A protein surface that mixes exposed tyrosines with lysines and arginines sets a binder two tasks: to cover the aromatic rings and to accommodate the positive charges beside them. The target here, the CRISPR system Cms protein Csm2 from Negativicutes, presents such a surface on its helices. All structures and binding effects that follow are computed, not measured.

Target sequence: MSTNLVDKAQSVIPSLMQDNRGDIKLKANQIRKFLSAVTTLTNKVNRYKMKHPHEKTLPDDLAAQVQYLRVKMAYQAGRDKAVKDFVEKAQLDAVICGIKNSIETYEKFARYMEALVAYHKYYGGKD

Starting minibinder, 76 residues: GGEHLYRLKLKAEELHRKARRHLLASIAAVAAEGTDDNRDDARWSAEDYKEMGELLAAMRRDLREWEREDRRRNGQ

Computed backbone of the complex, before any changes:
């Protein structure tokens, strides 16, 4: 259990598709669009936890909203090769599918998205 | 191509129907008890429902464009 999703994020970003100049093709606004959706959903999960402090699972409506992230990602990946490359190398479909209704797993995923954005900026991802 | 987008649209439609159900429940909750939390939930649910509808509209436009191009290539 030494590998975690934050460590994975650090390895994923340098592996992303590059242009002829060696710059990462994925734009900062493309990856931040996904983080924004995750942040909004995280706020809803946090409010649910405040109302139900001992619950370890999401209600059906929040679990469905988590899975809706996969639809957003797949649509953008179908329209843009850099997004497709990112979604595949970060394994986002599998990671989100594995959340199911687990609050703990959702929170790990949210931190993974934050780390991906942070490392994208660190490795010189552009707007 | 178009088959992948069509299947993704079907999944998005399913999730959009669930979002509509949640929005209606959140509105009923506000009517029953007008707490700040209930009002916030209704507002967020309405924004989610609208966003999903906008994505569906984009998918439908892309599918119509794909169908027109396919028909042109096949001599219709």

Two binder helices lie across the site. L5, L8 and L15 of helix 1 join M52, L55 and M59 of helix 2 over a patch formed by target Y68, V71, A74 and Y75. Acidic residues on helix 2 meet target K44, R47, K72 and R79. Each mutant is made from, and compared with, the template, meaning the best design so far.

## Mutant 1: L5I/L8M/L15M

L5I/L8M/L15M is predicted to weaken binding to the target. In the template, binder L5 rests on target Y75, L8 on target V71, A74 and Y75, and L15 on target Y68. The replacements remain hydrophobic, which suggests that shape matters, but the mutant has no reliable pose and no single mutation can be blamed.

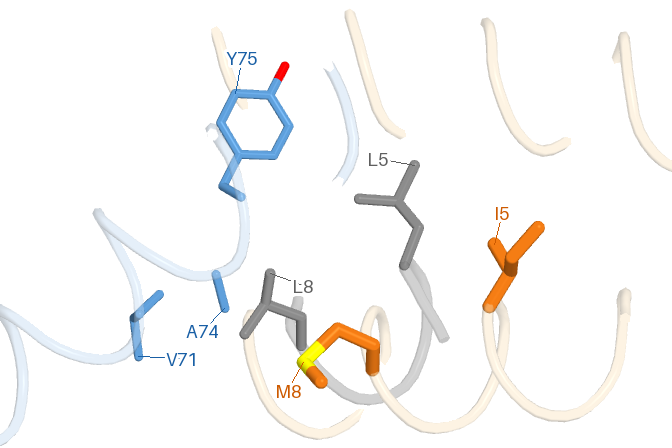
L8M and L5I, laid onto the template's pose near target V71, A74 and Y75, with old side chains gray, new ones orange and target residues blue. Here and below, any dashes link polar atoms that lie close in one sampled model; the text counts only contacts that most of the models share.

## Mutant 2: L5M

With L5M in place, the target is engaged less well in the model than by the template. Leucine's contact with target Y75 is entrusted to a longer, more flexible side chain. Methionine may settle less readily on the ring, although its placement is uncertain.

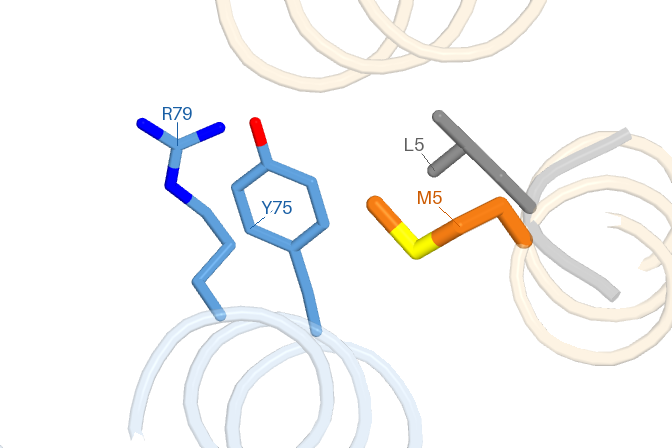
L5M beside target Y75 and R79.

## Mutant 3: L55V

The predicted effect of L55V on affinity is detrimental. Binder L55 reaches from helix 2 to target Y68 and Y75. No dependable pose emerges, but valine, one carbon shorter and less suited to a helix, plausibly fails to span both rings.

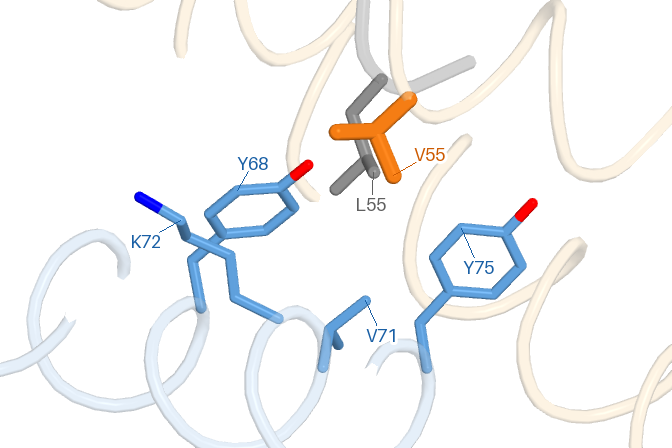
L55V among target Y68, V71, K72 and Y75.

## Mutant 4: L5S

L5S in the binder is expected to lower affinity for the target. Small, polar serine offers little to replace leucine against target Y75, and the complex is not modelled with confidence. Since methionine also loses, the position probably needs leucine's shape as well as its hydrophobicity.

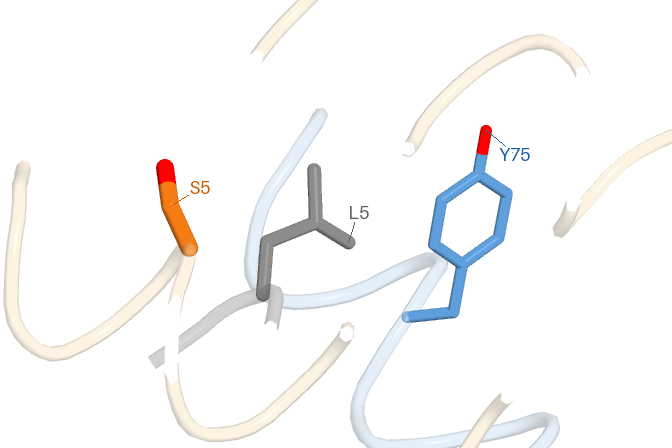
L5S, laid onto the template's pose, beside target Y75.

## Mutant 5: L8F/D40S/L55F

With L8F/D40S/L55F in place, predicted binding is weaker than for the template. Both leucines sit on the target's hydrophobic patch, whereas binder D40 only grazes target R47. Two rigid rings may crowd the patch, but the mutant cannot be placed reliably and the three effects cannot be separated.

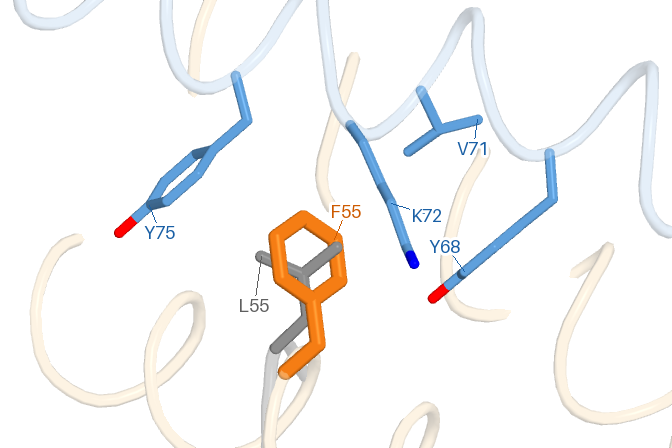
L55F among target Y68, V71, K72 and Y75.

## Mutant 6: A12R

A12R greatly weakens computed binding. Binder A12, on helix 1, lies just within reach of target V71. The mutant yields no trustworthy pose; a likely explanation is that a long, charged side chain finds neither room nor a partner there.

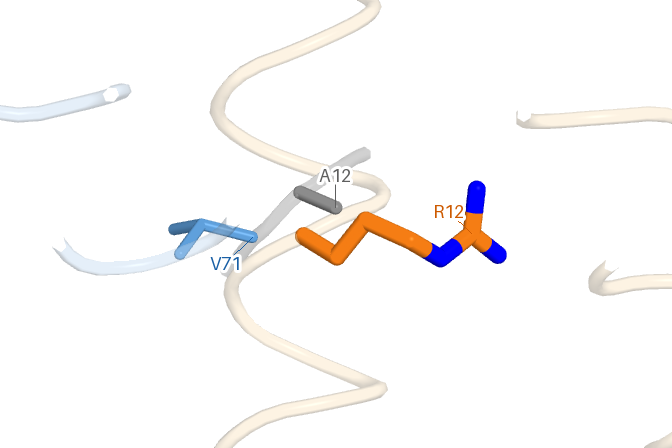
A12R, laid onto the template's pose, near target V71.

## Mutant 7: W44Y

With W44Y in place, the target is predicted to be engaged about as well as by the template. Tyrosine lies against target K44 and R47 just as tryptophan does, so the two rings appear interchangeable at this point on helix 2. The template keeps W44.

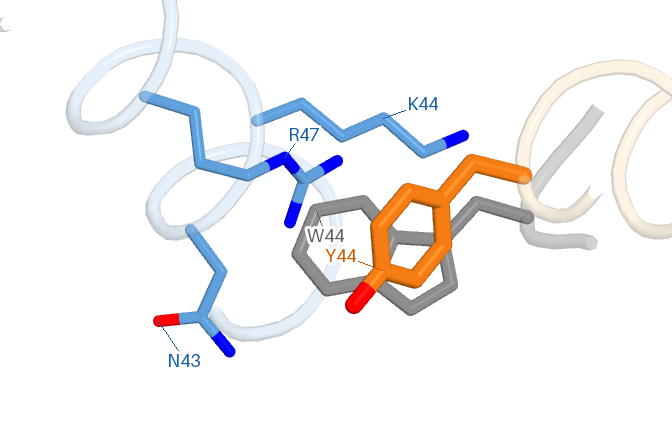
W44Y beside target N43, K44 and R47.

## Mutant 8: L8Y/L15A/E51W

The expected effect of L8Y/L15A/E51W on affinity is strongly detrimental. The mutations enlarge the side chain facing target V71, A74 and Y75, shorten one resting on target Y68, and remove a salt bridge to target K72. Any of these could contribute, and no reliable pose is available to distinguish them.

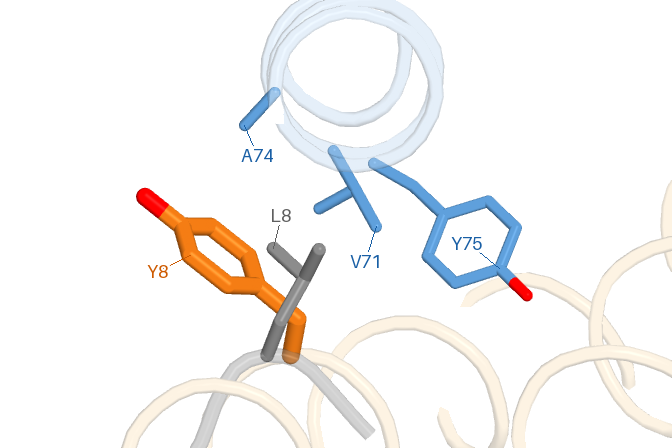
L8Y near target V71, A74 and Y75.

## Mutant 9: D41Q/M59T

D41Q/M59T in the binder is expected to lower affinity sharply. Glutamine lacks the charge with which binder D41 pairs with target R47, and threonine is shorter and more polar than the methionine on target Y75. Two separate parts of helix 2 may thus lose their hold, though the resulting arrangement is uncertain.

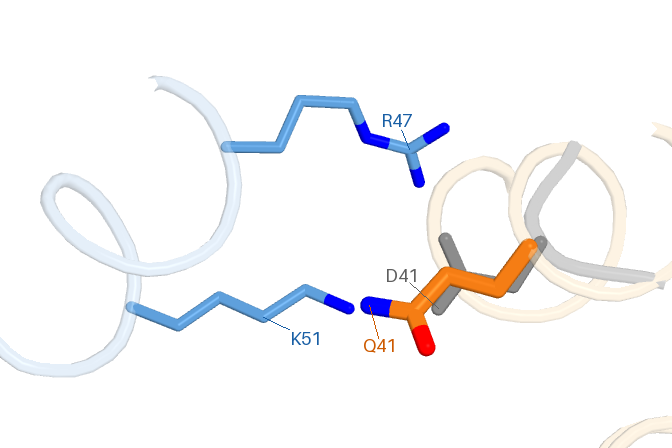
D41Q, laid onto the template's pose, near target R47 and K51.

## Mutant 10: W44E

With W44E in place, predicted binding is much stronger than for the template. Where tryptophan rests against target K44 and R47, glutamate forms a salt bridge with R47, and this charge pairing plausibly drives the gain. On helix 1, binder K11 now touches target V71 and binder L15 reaches target Q67, so better overall seating may also contribute. This mutant replaces the starting design as the template.

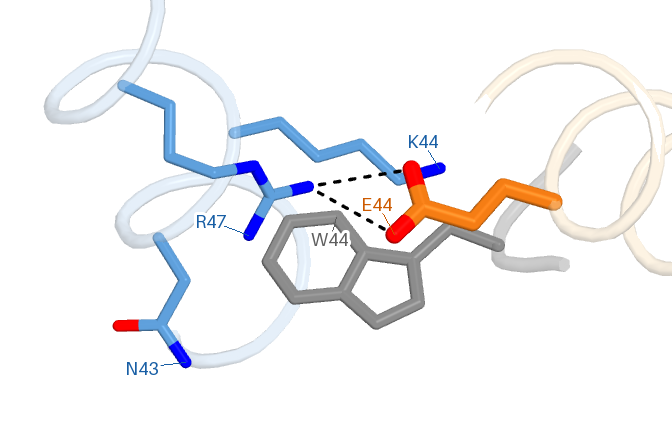
W44E beside target N43, K44 and R47.

## Mutant 11: K11E

K11E strengthens modelled binding to the target. The lysine touches target V71 but carries a positive charge near target R70. Glutamate forms a salt bridge with that arginine, probably turning repulsion into attraction, while binder L15 gains contact with target V71. K11E is carried forward.

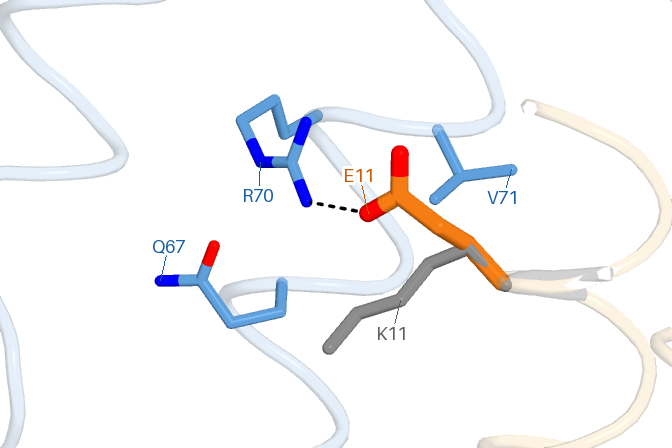
K11E near target Q67, R70 and V71.

## Mutant 12: M59I

With M59I in place, the target is engaged in the model about as well as by the template. Isoleucine preserves the contact with target Y75. Elsewhere, binder H4 meets target A74 and hydrogen-bonds to its backbone, while target V71 exchanges binder L8 for E11. These shifts bring no evident net advantage, and the template is unchanged.

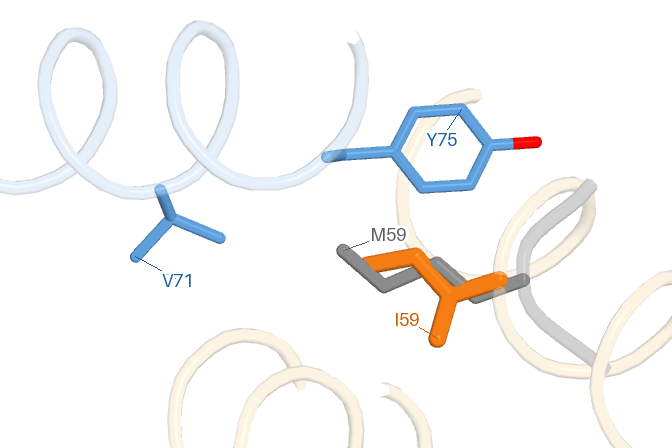
M59I beside target V71 and Y75.

## Mutant 13: D40L/E51L/M59I

The computed effect of D40L/E51L/M59I on affinity is beneficial. Binder D40 has no steady partner, but L40 lies against target R47, whose side chain offers nonpolar surface as well as charge. Binder L51 only brushes target Y68, giving up glutamate's hydrogen bond there and its salt bridge to target K72. Binder I59 stays on target Y75, and the helix 1 shifts of mutant 12 recur. Because M59I alone is neutral, the gain probably involves one or both leucines. All three mutations enter the template.

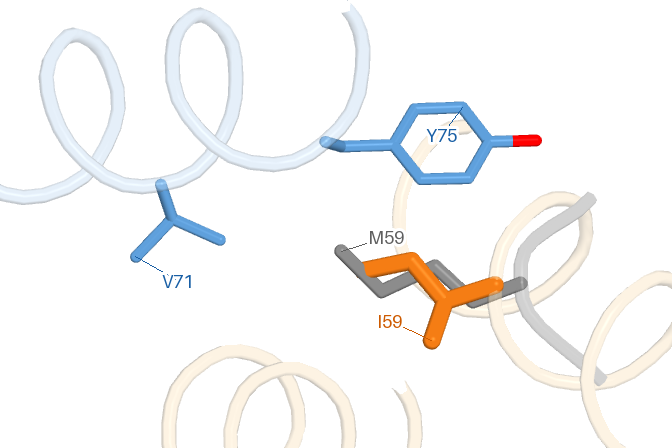
M59I, within the triple mutant, beside target V71 and Y75.

## Mutant 14: E44F

E44F in the binder is expected to lower affinity greatly. The salt bridge to target R47 disappears, and phenylalanine lies instead against target D61 and Q65. Binder L5, L15 and L40 lose contact with target Y75, V71 and R47, respectively. New contacts form along helix 1, but the pattern suggests that the whole binder shifts to a poorer position.

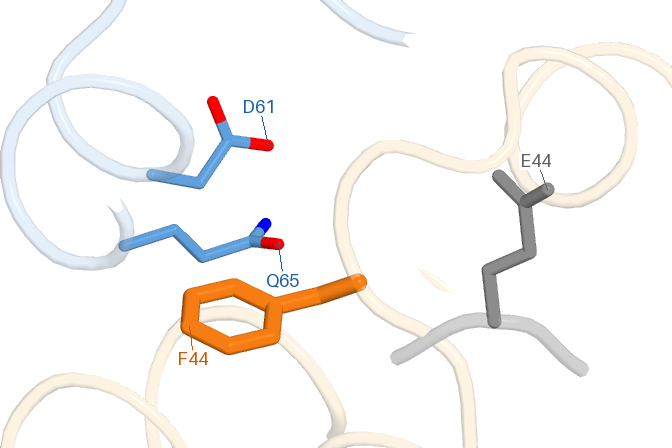
E44F near target D61 and Q65, with the old binder laid onto the new pose.

## Mutant 15: D62E

With D62E in place, predicted binding is much weaker than for the template. Glutamate keeps the salt bridge to target R79 and still touches target Y75, but loses aspartate's hydrogen bond to that tyrosine. The backbone hydrogen bond from binder A58 to target Y75 also goes. One extra methylene apparently upsets a precise geometry, even with charge conserved.

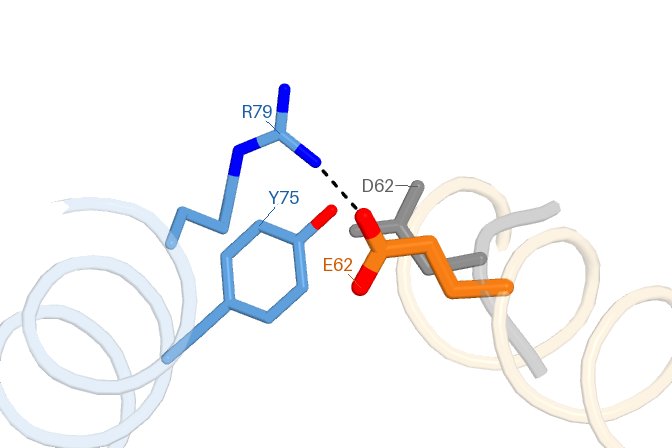
D62E beside target Y75 and R79.

## Mutant 16: D48Y/M52I

D48Y/M52I is predicted to strengthen binding. Binder D48 forms a salt bridge with target K44 and a hydrogen bond with target Q65; tyrosine trades these for packing against target Q65 and Y68. One turn along, isoleucine retains methionine's contact with target Y68 but not Q65, and binder L15 leaves target V71. Better coverage of target Y68 may outweigh these losses, although neither mutation is tested alone. Both are carried forward.

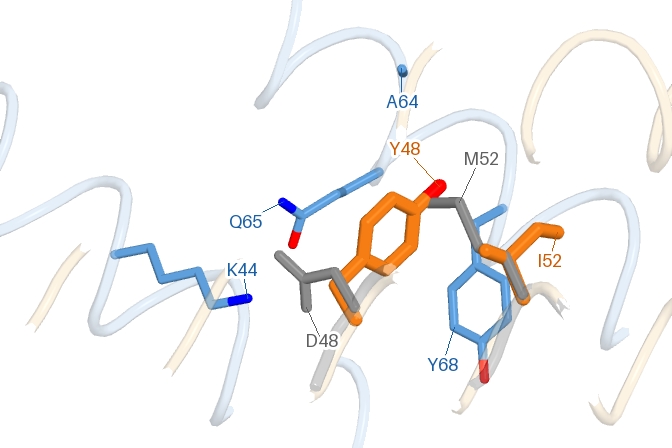
D48Y and M52I near target K44, A64, Q65 and Y68.

## Mutant 17: Y48E/L55A

With Y48E/L55A in place, the target is expected to be engaged far less well than by the template. Binder Y48 covers target Q65 and Y68, and binder L55 now touches target Y68, V71, K72 and Y75. Replacing both presumably strips packing from the centre of the interface, and no convincing pose remains.

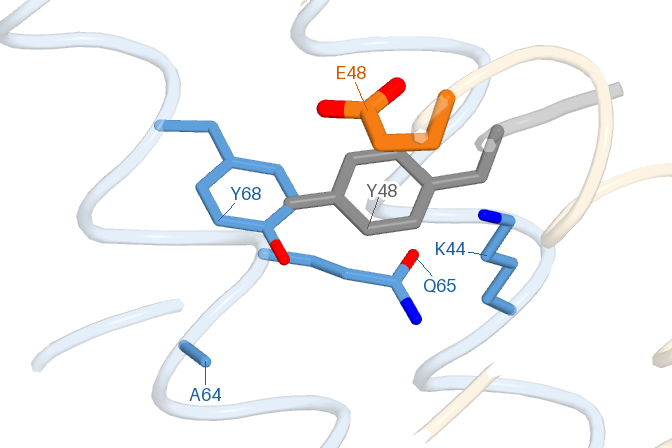
Y48E near target K44, A64, Q65 and Y68.

## Mutant 18: E44W

Essentially no effect on affinity is expected from E44W. Tryptophan again rests on target K44 and R47, and binder D37 gains a salt bridge to R47, perhaps compensating for the lost glutamate. The contrast with mutant 10 suggests that a residue's value depends on its neighbours, which here now include binder L40 and Y48. The template keeps E44.

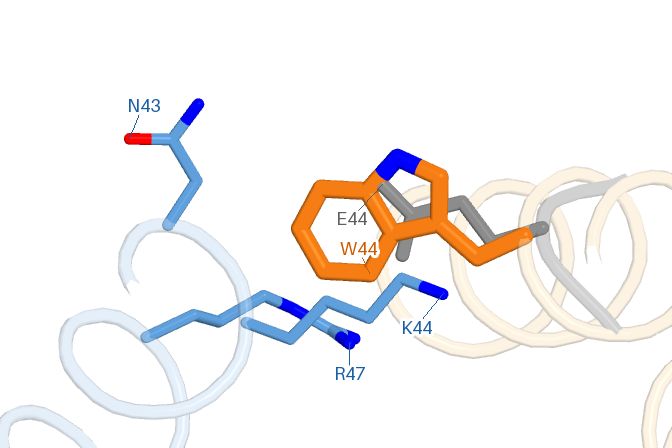
E44W beside target N43, K44 and R47.

## Mutant 19: L55E

L55E in the binder is expected to lower affinity severely. Of leucine's partners, target Y68, V71, K72 and Y75, glutamate retains only Y68, and binder E11 also loses target V71. No salt bridge forms with target K72, so the carboxylate probably pays for shedding water with little in return.

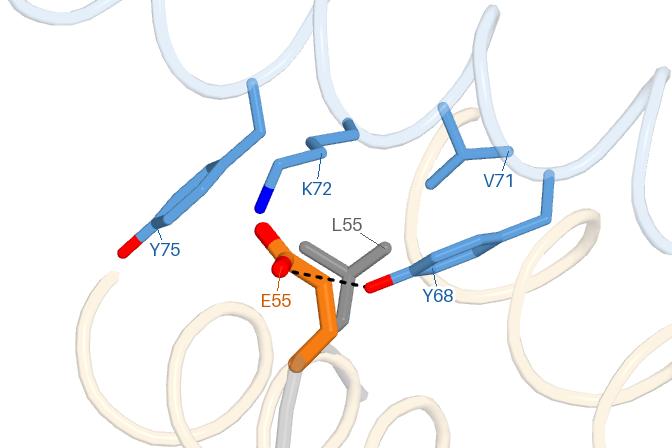
L55E among target Y68, V71, K72 and Y75.

## What the target favors

Mutant 16 is the best design overall and is predicted to bind far better than the start. It carries K11E/D40L/W44E/D48Y/E51L/M52I/M59I.

Final sequence: GGEHLYRLKLEAEELHRKARRHLLASIAAVAAEGTDDNRLDARESAEYYKLIGELLAAIRRDLREWEREDRRRNGQ

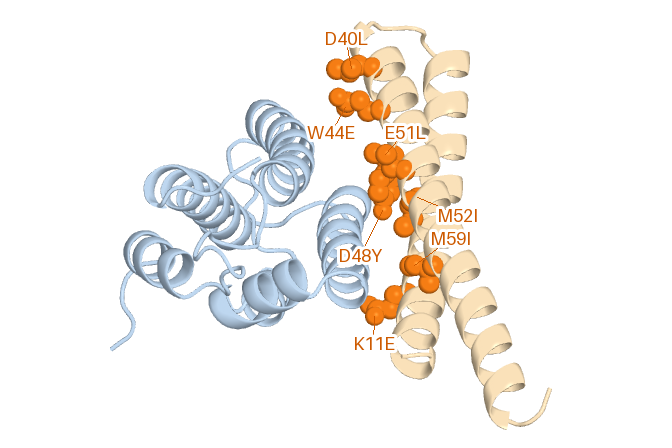
The final complex, with the target pale blue, the binder pale orange and side chains that differ from the start as orange spheres.

The predictions favor closely fitted hydrophobic side chains over target Y68, V71, A74 and Y75. Leucine is preferred to every alternative tried singly at binder positions 5 and 55. Binder L8, L15, Y48 and I52 extend this core, although their support comes only from combined mutations, and position 59 accepts methionine or isoleucine.

Around the core, they favor acids facing the target's arginines: binder E11 with target R70, binder D62 with target R79 and Y75, and binder E44 with target R47, which binder L40 also covers. Tryptophan matches glutamate at binder position 44 in the final background, but not in the starting one.

The changes to avoid, by these predictions, are a large charged residue at binder position 12, a shortened or acidic one at 55, phenylalanine in place of E44, and lengthening D62 to glutamate.